Designing an antibody Fv against a RelE/ParE family toxin

The surface this antibody covers is made largely of loops, with helix and strand segments alongside, and it mixes aromatic side chains with arginines. It belongs to a type II toxin-antitoxin system RelE/ParE family toxin from Candidatus Aeolococcaceae. All structures and binding effects here are computed; none is measured.

Target: MRLLWSERALVDLGRAAEWSISQAEAVVNAMTWMAETGFSLGRHVAGAEDLYWPAPPLGVFYRVESETMHVLRVIDVRRRREPW

Starting design: VH: EVQLQESGPGLVKPSQSLSLTCTVTGYSITGEGEWNWLRQLPGNKLEWMGYILSDGSAYYNPSLKRRISITRDTSKNQFFLQLNSVTTEDTATYYCARFNVIHPEEGSYWGQGTSVTVSS VL: DIQMTQTTSSLSASLGDRVTISCRASQDIFNLLNWYQQKPDGTVKLLIYYASTLQSGVPSRFSGSGSGTDYSLTISNLDQDDIATYFCQQGVVEPLTFGGGTKLEIK

Numbering is sequential along each chain. Binder residues are marked VH or VL, and unmarked residues are the target's. Each variant is compared with the parent, the best design so far.

1. Were the binder to carry VL Val92→Tyr, how would it fare? Likely far worse than the parent. The valine rests against Trp53 and Pro54 while its backbone hydrogen-bonds to that of Arg43. The variant cannot be placed reliably, perhaps because tyrosine is too bulky for so close an approach.

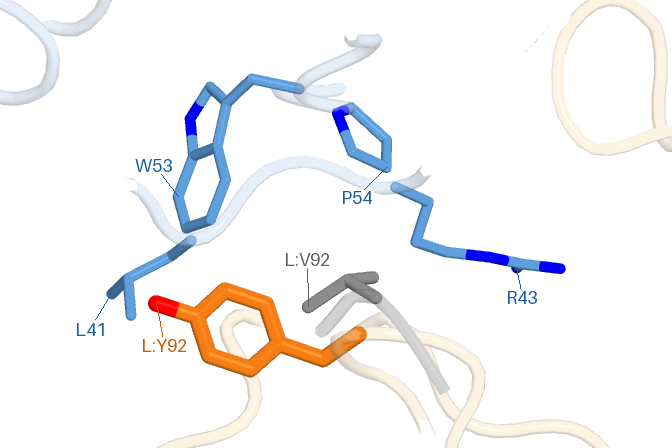
VL Val92→Tyr near Leu41, Arg43, Trp53 and Pro54, with the old side chain gray, the new one orange and target residues blue. Only one of the repeated predictions is pictured each time, with dashes for its possible hydrogen bonds; the text follows the consensus of the predictions, so the two can differ.

2. Do VH Glu32→Lys, VH Glu106→Asp and VL Glu94→Leu help or harm binding? They harm predicted binding greatly. Neither VH glutamate has a steady contact, whereas VL Glu94 lies against Arg43 and hydrogen-bonds to His44. Leucine may suit that polar spot poorly, but with three mutations and no dependable pose, the cause stays open.

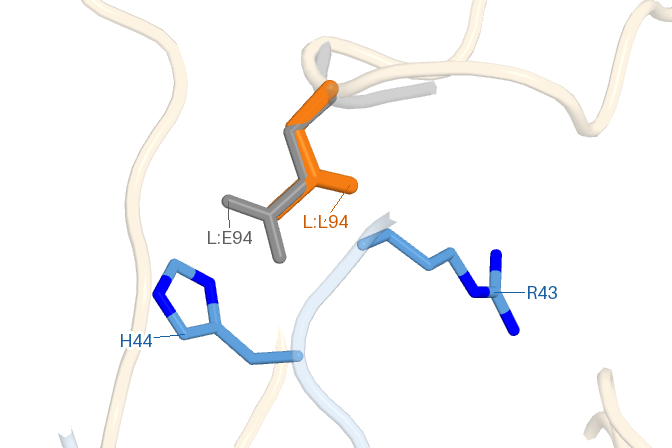
VL Glu94→Leu beside Arg43 and His44, with the variant laid onto the parent's pose.

3. Would VH Asp55→Gln, VH Ile102→Phe and VH Glu106→Thr disrupt binding? Yes, modelled binding suffers. Glutamine loses the aspartate's hydrogen bond to the Gly47 backbone. Phenylalanine keeps the contacts with Val45, Tyr52 and Phe61 and adds Arg80, while threonine finds no steady partner. The lost bond is one plausible cause.

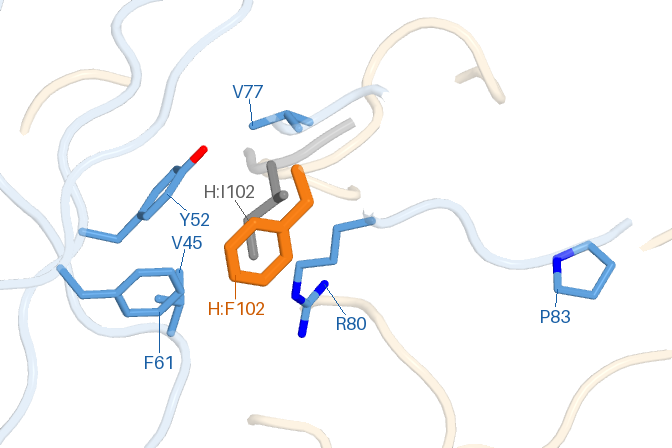
VH Ile102→Phe among Val45, Tyr52, Phe61 and Arg80.

4. Does VH Tyr51→Leu strengthen the binder's hold? No, predicted binding gets much weaker. Tyrosine hydrogen-bonds to the His44 backbone, and the leucine variant has no trustworthy placement. The site probably needs the ring's reach or its polar tip, both of which leucine lacks.

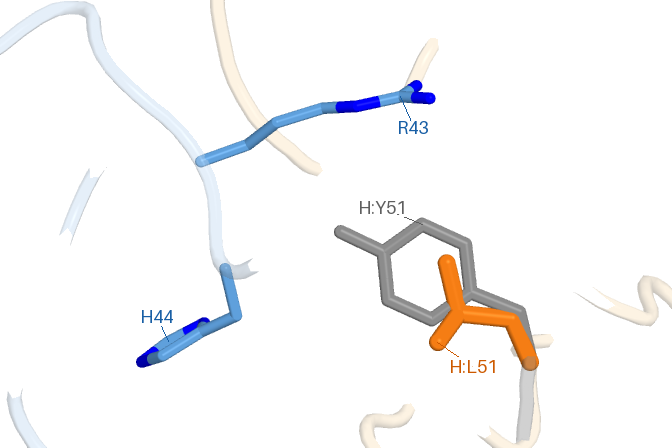
VH Tyr51→Leu beside Arg43 and His44, with the variant overlaid on the parent's pose.

5. Do VH Ser108→Ala, VL Gln27→Val and VL Asp28→Pro make the binder stickier? Yes, it is predicted to be stickier. Valine settles on Phe39, which glutamine only grazes, and proline meets Trp33 where aspartate has no steady contact. Nonpolar cover for these aromatics plausibly helps, though no mutation is tested alone. VH position 108 stays out of contact, and VH Tyr51 loses its bond to His44. This variant becomes the parent.

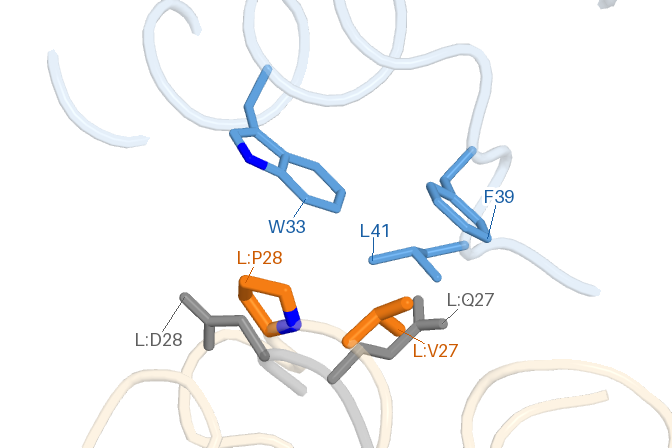
VL Gln27→Val and VL Asp28→Pro near Trp33, Phe39 and Leu41.

6. How would the binder fare with VH Tyr59→His, VH Ile102→Leu and VL Pro28→Trp? Likely far worse than the parent. There, the tyrosine touches His44, the isoleucine sits among Tyr52, Val77, Glu82 and Trp84, and the proline meets Trp33. The variant's pose is too uncertain to show which replacement is responsible.

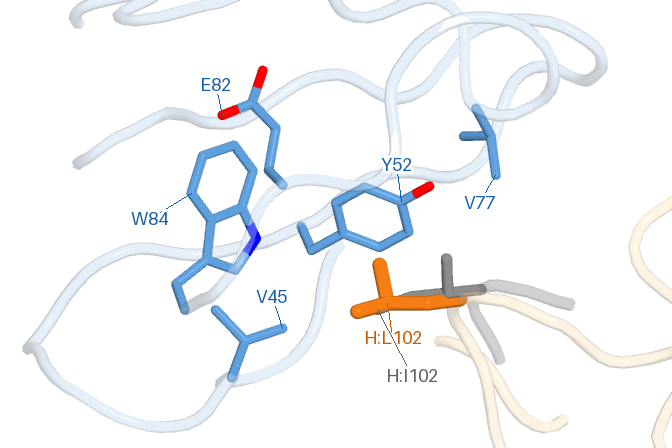
VH Ile102→Leu near Tyr52, Val77, Glu82 and Trp84.

7. Do VH Leu53→Ile, VH Ile102→Leu and VL Phe30→Met help or harm? They do great harm to computed binding. VH Ile53 keeps Val45 but loses His44 and Ala46, and VH Leu102 keeps only Tyr52. Where the phenylalanine spans Ala30, Trp33, Leu41 and Trp53, methionine retains just Trp53. All remain hydrophobic, which suggests that shape matters.

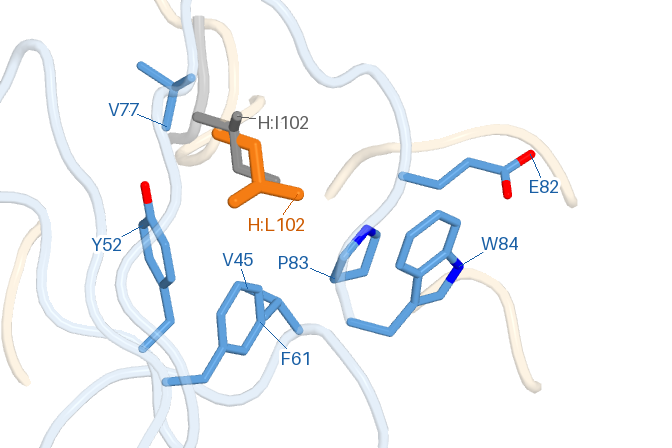
VH Ile102→Leu with Val45, Tyr52, Phe61, Val77 and Trp84.

8. Would VH Ser54→Ala, VH Ile102→Leu and VH His103→Gly disrupt binding? Yes, binding is expected to weaken. Alanine cannot make serine's hydrogen bond to Glu82, and glycine gives up histidine's bonds to the Val77 and Arg80 backbones. Leucine keeps Tyr52 but trades Val77, Glu82 and Trp84 for Val45 and Arg80. Its new backbone bond to Arg80 apparently does not offset the losses.

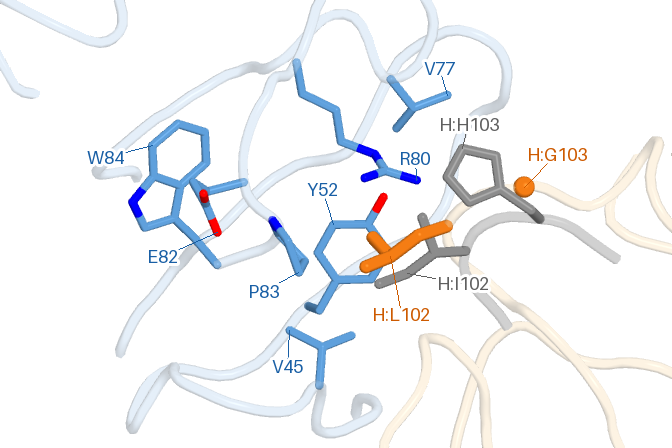
VH Ile102→Leu and VH His103→Gly near Val45, Tyr52, Val77 and Arg80.

9. Does VH Ser54→Asp tighten the hold? No, the modelled hold gets far weaker. The hydrogen bond to Glu82 disappears, and aspartate merely brushes Ala46. Repulsion between the two acids is a reasonable explanation. VH Ile102 also slips off Val77.

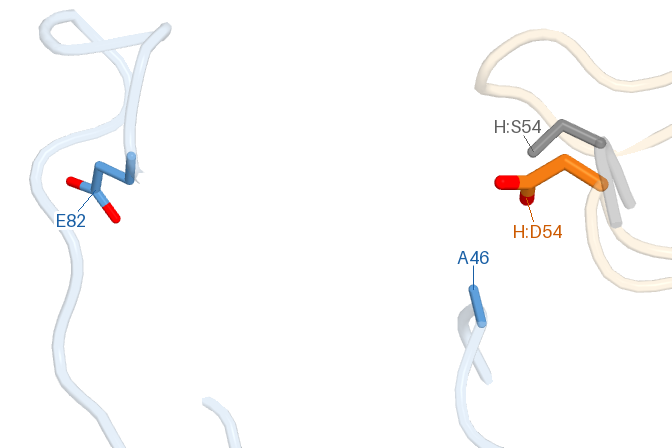
VH Ser54→Asp with Ala46 and Glu82.

10. Does VH Tyr59→His alone make the binder stickier? No, it is predicted to be less sticky. Histidine keeps tyrosine's contact with His44 and even adds a hydrogen bond, so the local contacts do not explain the decline. Elsewhere, VH Ile102 again loses Val77.

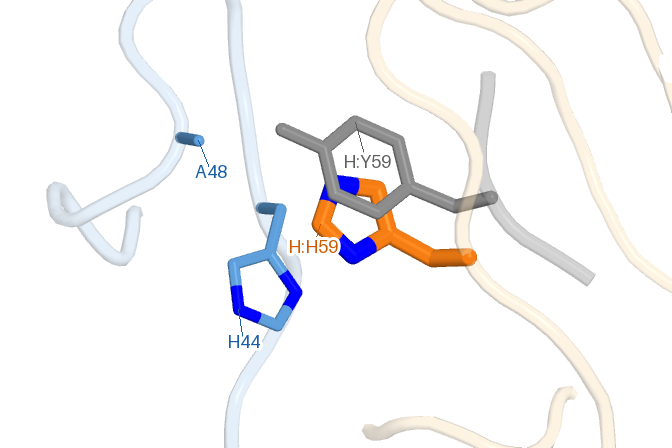
VH Tyr59→His near His44 and Ala48.

11. Were the binder to carry VL Leu32→Asn, how would it compare? Likely better than the parent. Leucine lies against Trp53 and Pro54; asparagine keeps Trp53 and hydrogen-bonds to the Pro54 backbone. Its amide probably satisfies a carbonyl that leucine can only cover. VL Tyr50 also gains contact with Ala55, and this variant becomes the parent.

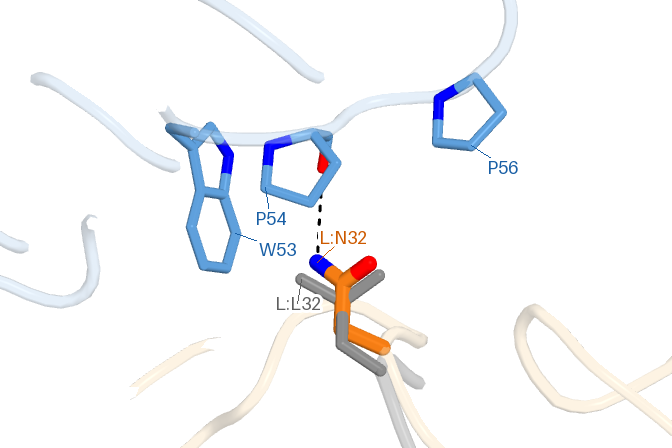
VL Leu32→Asn beside Trp53, Pro54 and Pro56.

12. Do VH His103→Tyr, VL Pro28→Asp and VL Val93→Thr help or harm? They harm predicted binding. Tyrosine touches Val77 and Arg80 without histidine's bonds to their backbones, and aspartate only skims Trp33, where proline sits snugly. Threonine keeps valine's Leu41 contact and adds a bond to that backbone, seemingly too little to compensate.

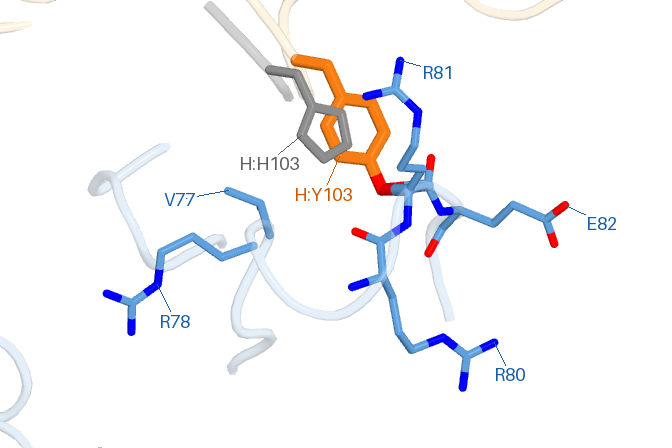
VH His103→Tyr near Val77, Arg80 and Arg81.

13. Would VH Tyr59→Asn and VL Glu94→Ser disrupt binding? No, they enhance computed binding. Tyrosine and glutamate both engage His44, and glutamate also touches Arg43, yet neither replacement makes a steady contact. The contacts therefore do not explain the gain, though smaller polar residues might ease crowding or the cost of burying a charge. Both mutations pass into the new parent.

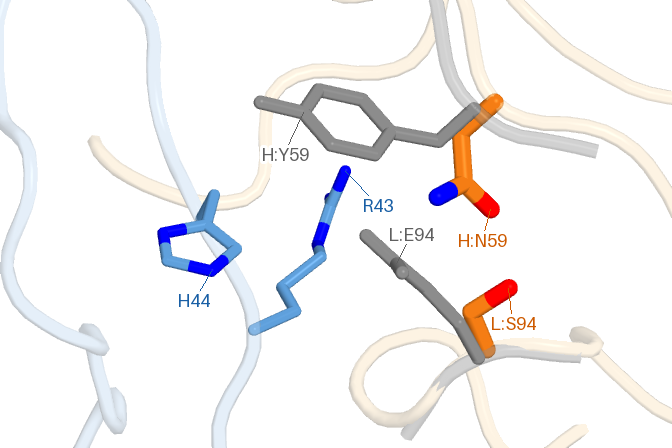
VL Glu94→Ser and VH Tyr59→Asn with Arg43 and His44.

14. Do VH Leu53→Tyr, VH Asp55→Glu and VH His103→Gln strengthen the hold? No, it is expected to be much weaker. Tyrosine preserves leucine's contacts with Val45 and Ala46, but the longer glutamate loses Ala46 and the Gly47 bond. Glutamine bonds to Arg80 without reproducing histidine's bonds to the target backbone. Losing these backbone anchors may account for the drop.

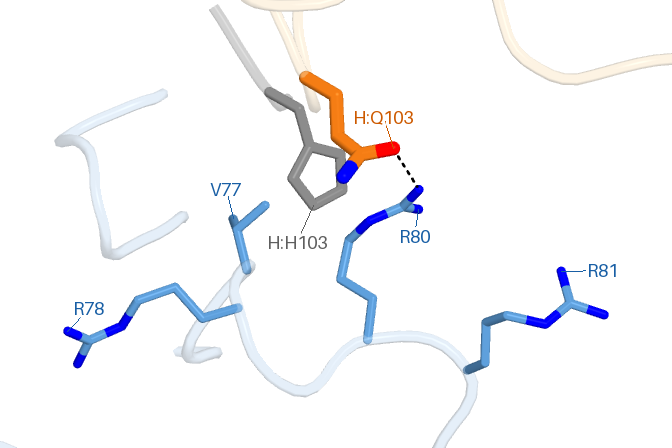
VH His103→Gln beside Val77, Arg80 and Arg81.

15. Do VL Val27→Ile and VL Val92→Tyr make the binder stickier? No, it is predicted to be far less sticky. In the parent, VL Val27 covers Trp33 and Phe39, and VL Val92 meets Pro54. No reliable pose emerges. Tyrosine is the likelier cause, since it has a similar effect alone in the first variant.

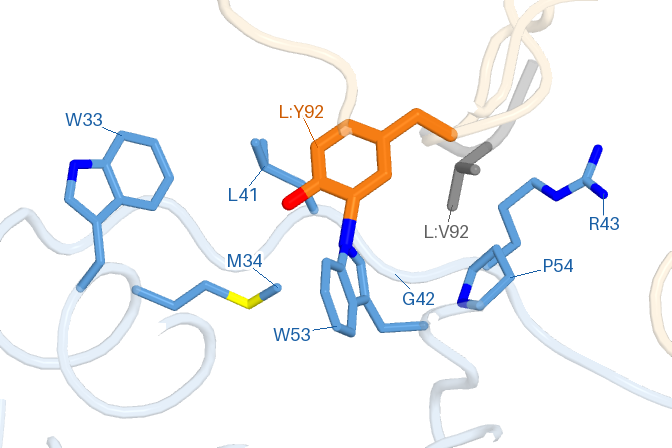
VL Val92→Tyr near Leu41, Gly42, Arg43, Trp53 and Pro54.

The best design is variant 13, predicted to bind far better than the start. It carries Tyr59→Asn and Ser108→Ala in VH, and Gln27→Val, Asp28→Pro, Leu32→Asn and Glu94→Ser in VL.

Final design: VH: EVQLQESGPGLVKPSQSLSLTCTVTGYSITGEGEWNWLRQLPGNKLEWMGYILSDGSANYNPSLKRRISITRDTSKNQFFLQLNSVTTEDTATYYCARFNVIHPEEGAYWGQGTSVTVSS VL: DIQMTQTTSSLSASLGDRVTISCRASVPIFNNLNWYQQKPDGTVKLLIYYASTLQSGVPSRFSGSGSGTDYSLTISNLDQDDIATYFCQQGVVSPLTFGGGTKLEIK

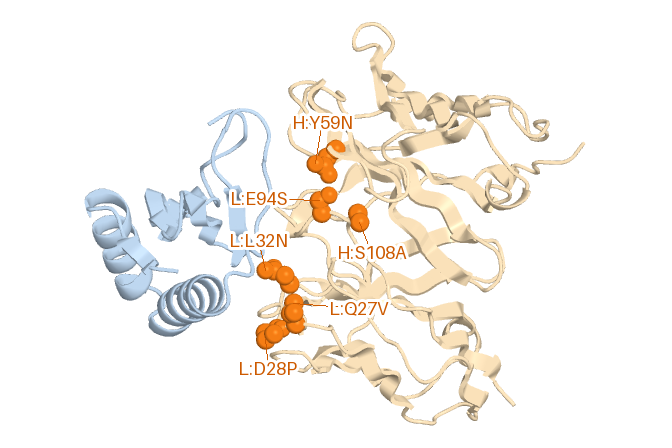
The final complex, with the target pale blue, the binder pale orange and side chains that differ from the start as orange spheres.

What does this target want? The predictions favor nonpolar cover for the patch around Trp33, Phe39 and Leu41, supplied by VL Val27, VL Pro28 and VL Phe30. At Pro54 they favor a compact VL Val92 and a hydrogen-bonding VL Asn32. Arg43 pairs with the acidic VH Glu34 and the aromatic VH Tyr51, while the branched VH Ile102 fits among Tyr52, Val77 and Trp84. VH Asp55 and VH His103 bond to loop backbone, and the neutral VH Ser54 bonds to Glu82. Near His44, small polar residues at VH 59 and VL 94 are favored as a pair.

The clearest things to avoid are tyrosine at VL 92, leucine at VH 51, aspartate at VH 54 and, less severely, histidine at VH 59. The predictions also disfavor every variant that replaces VH Asp55, VH Ile102 or VH His103, although those mutations always come with others.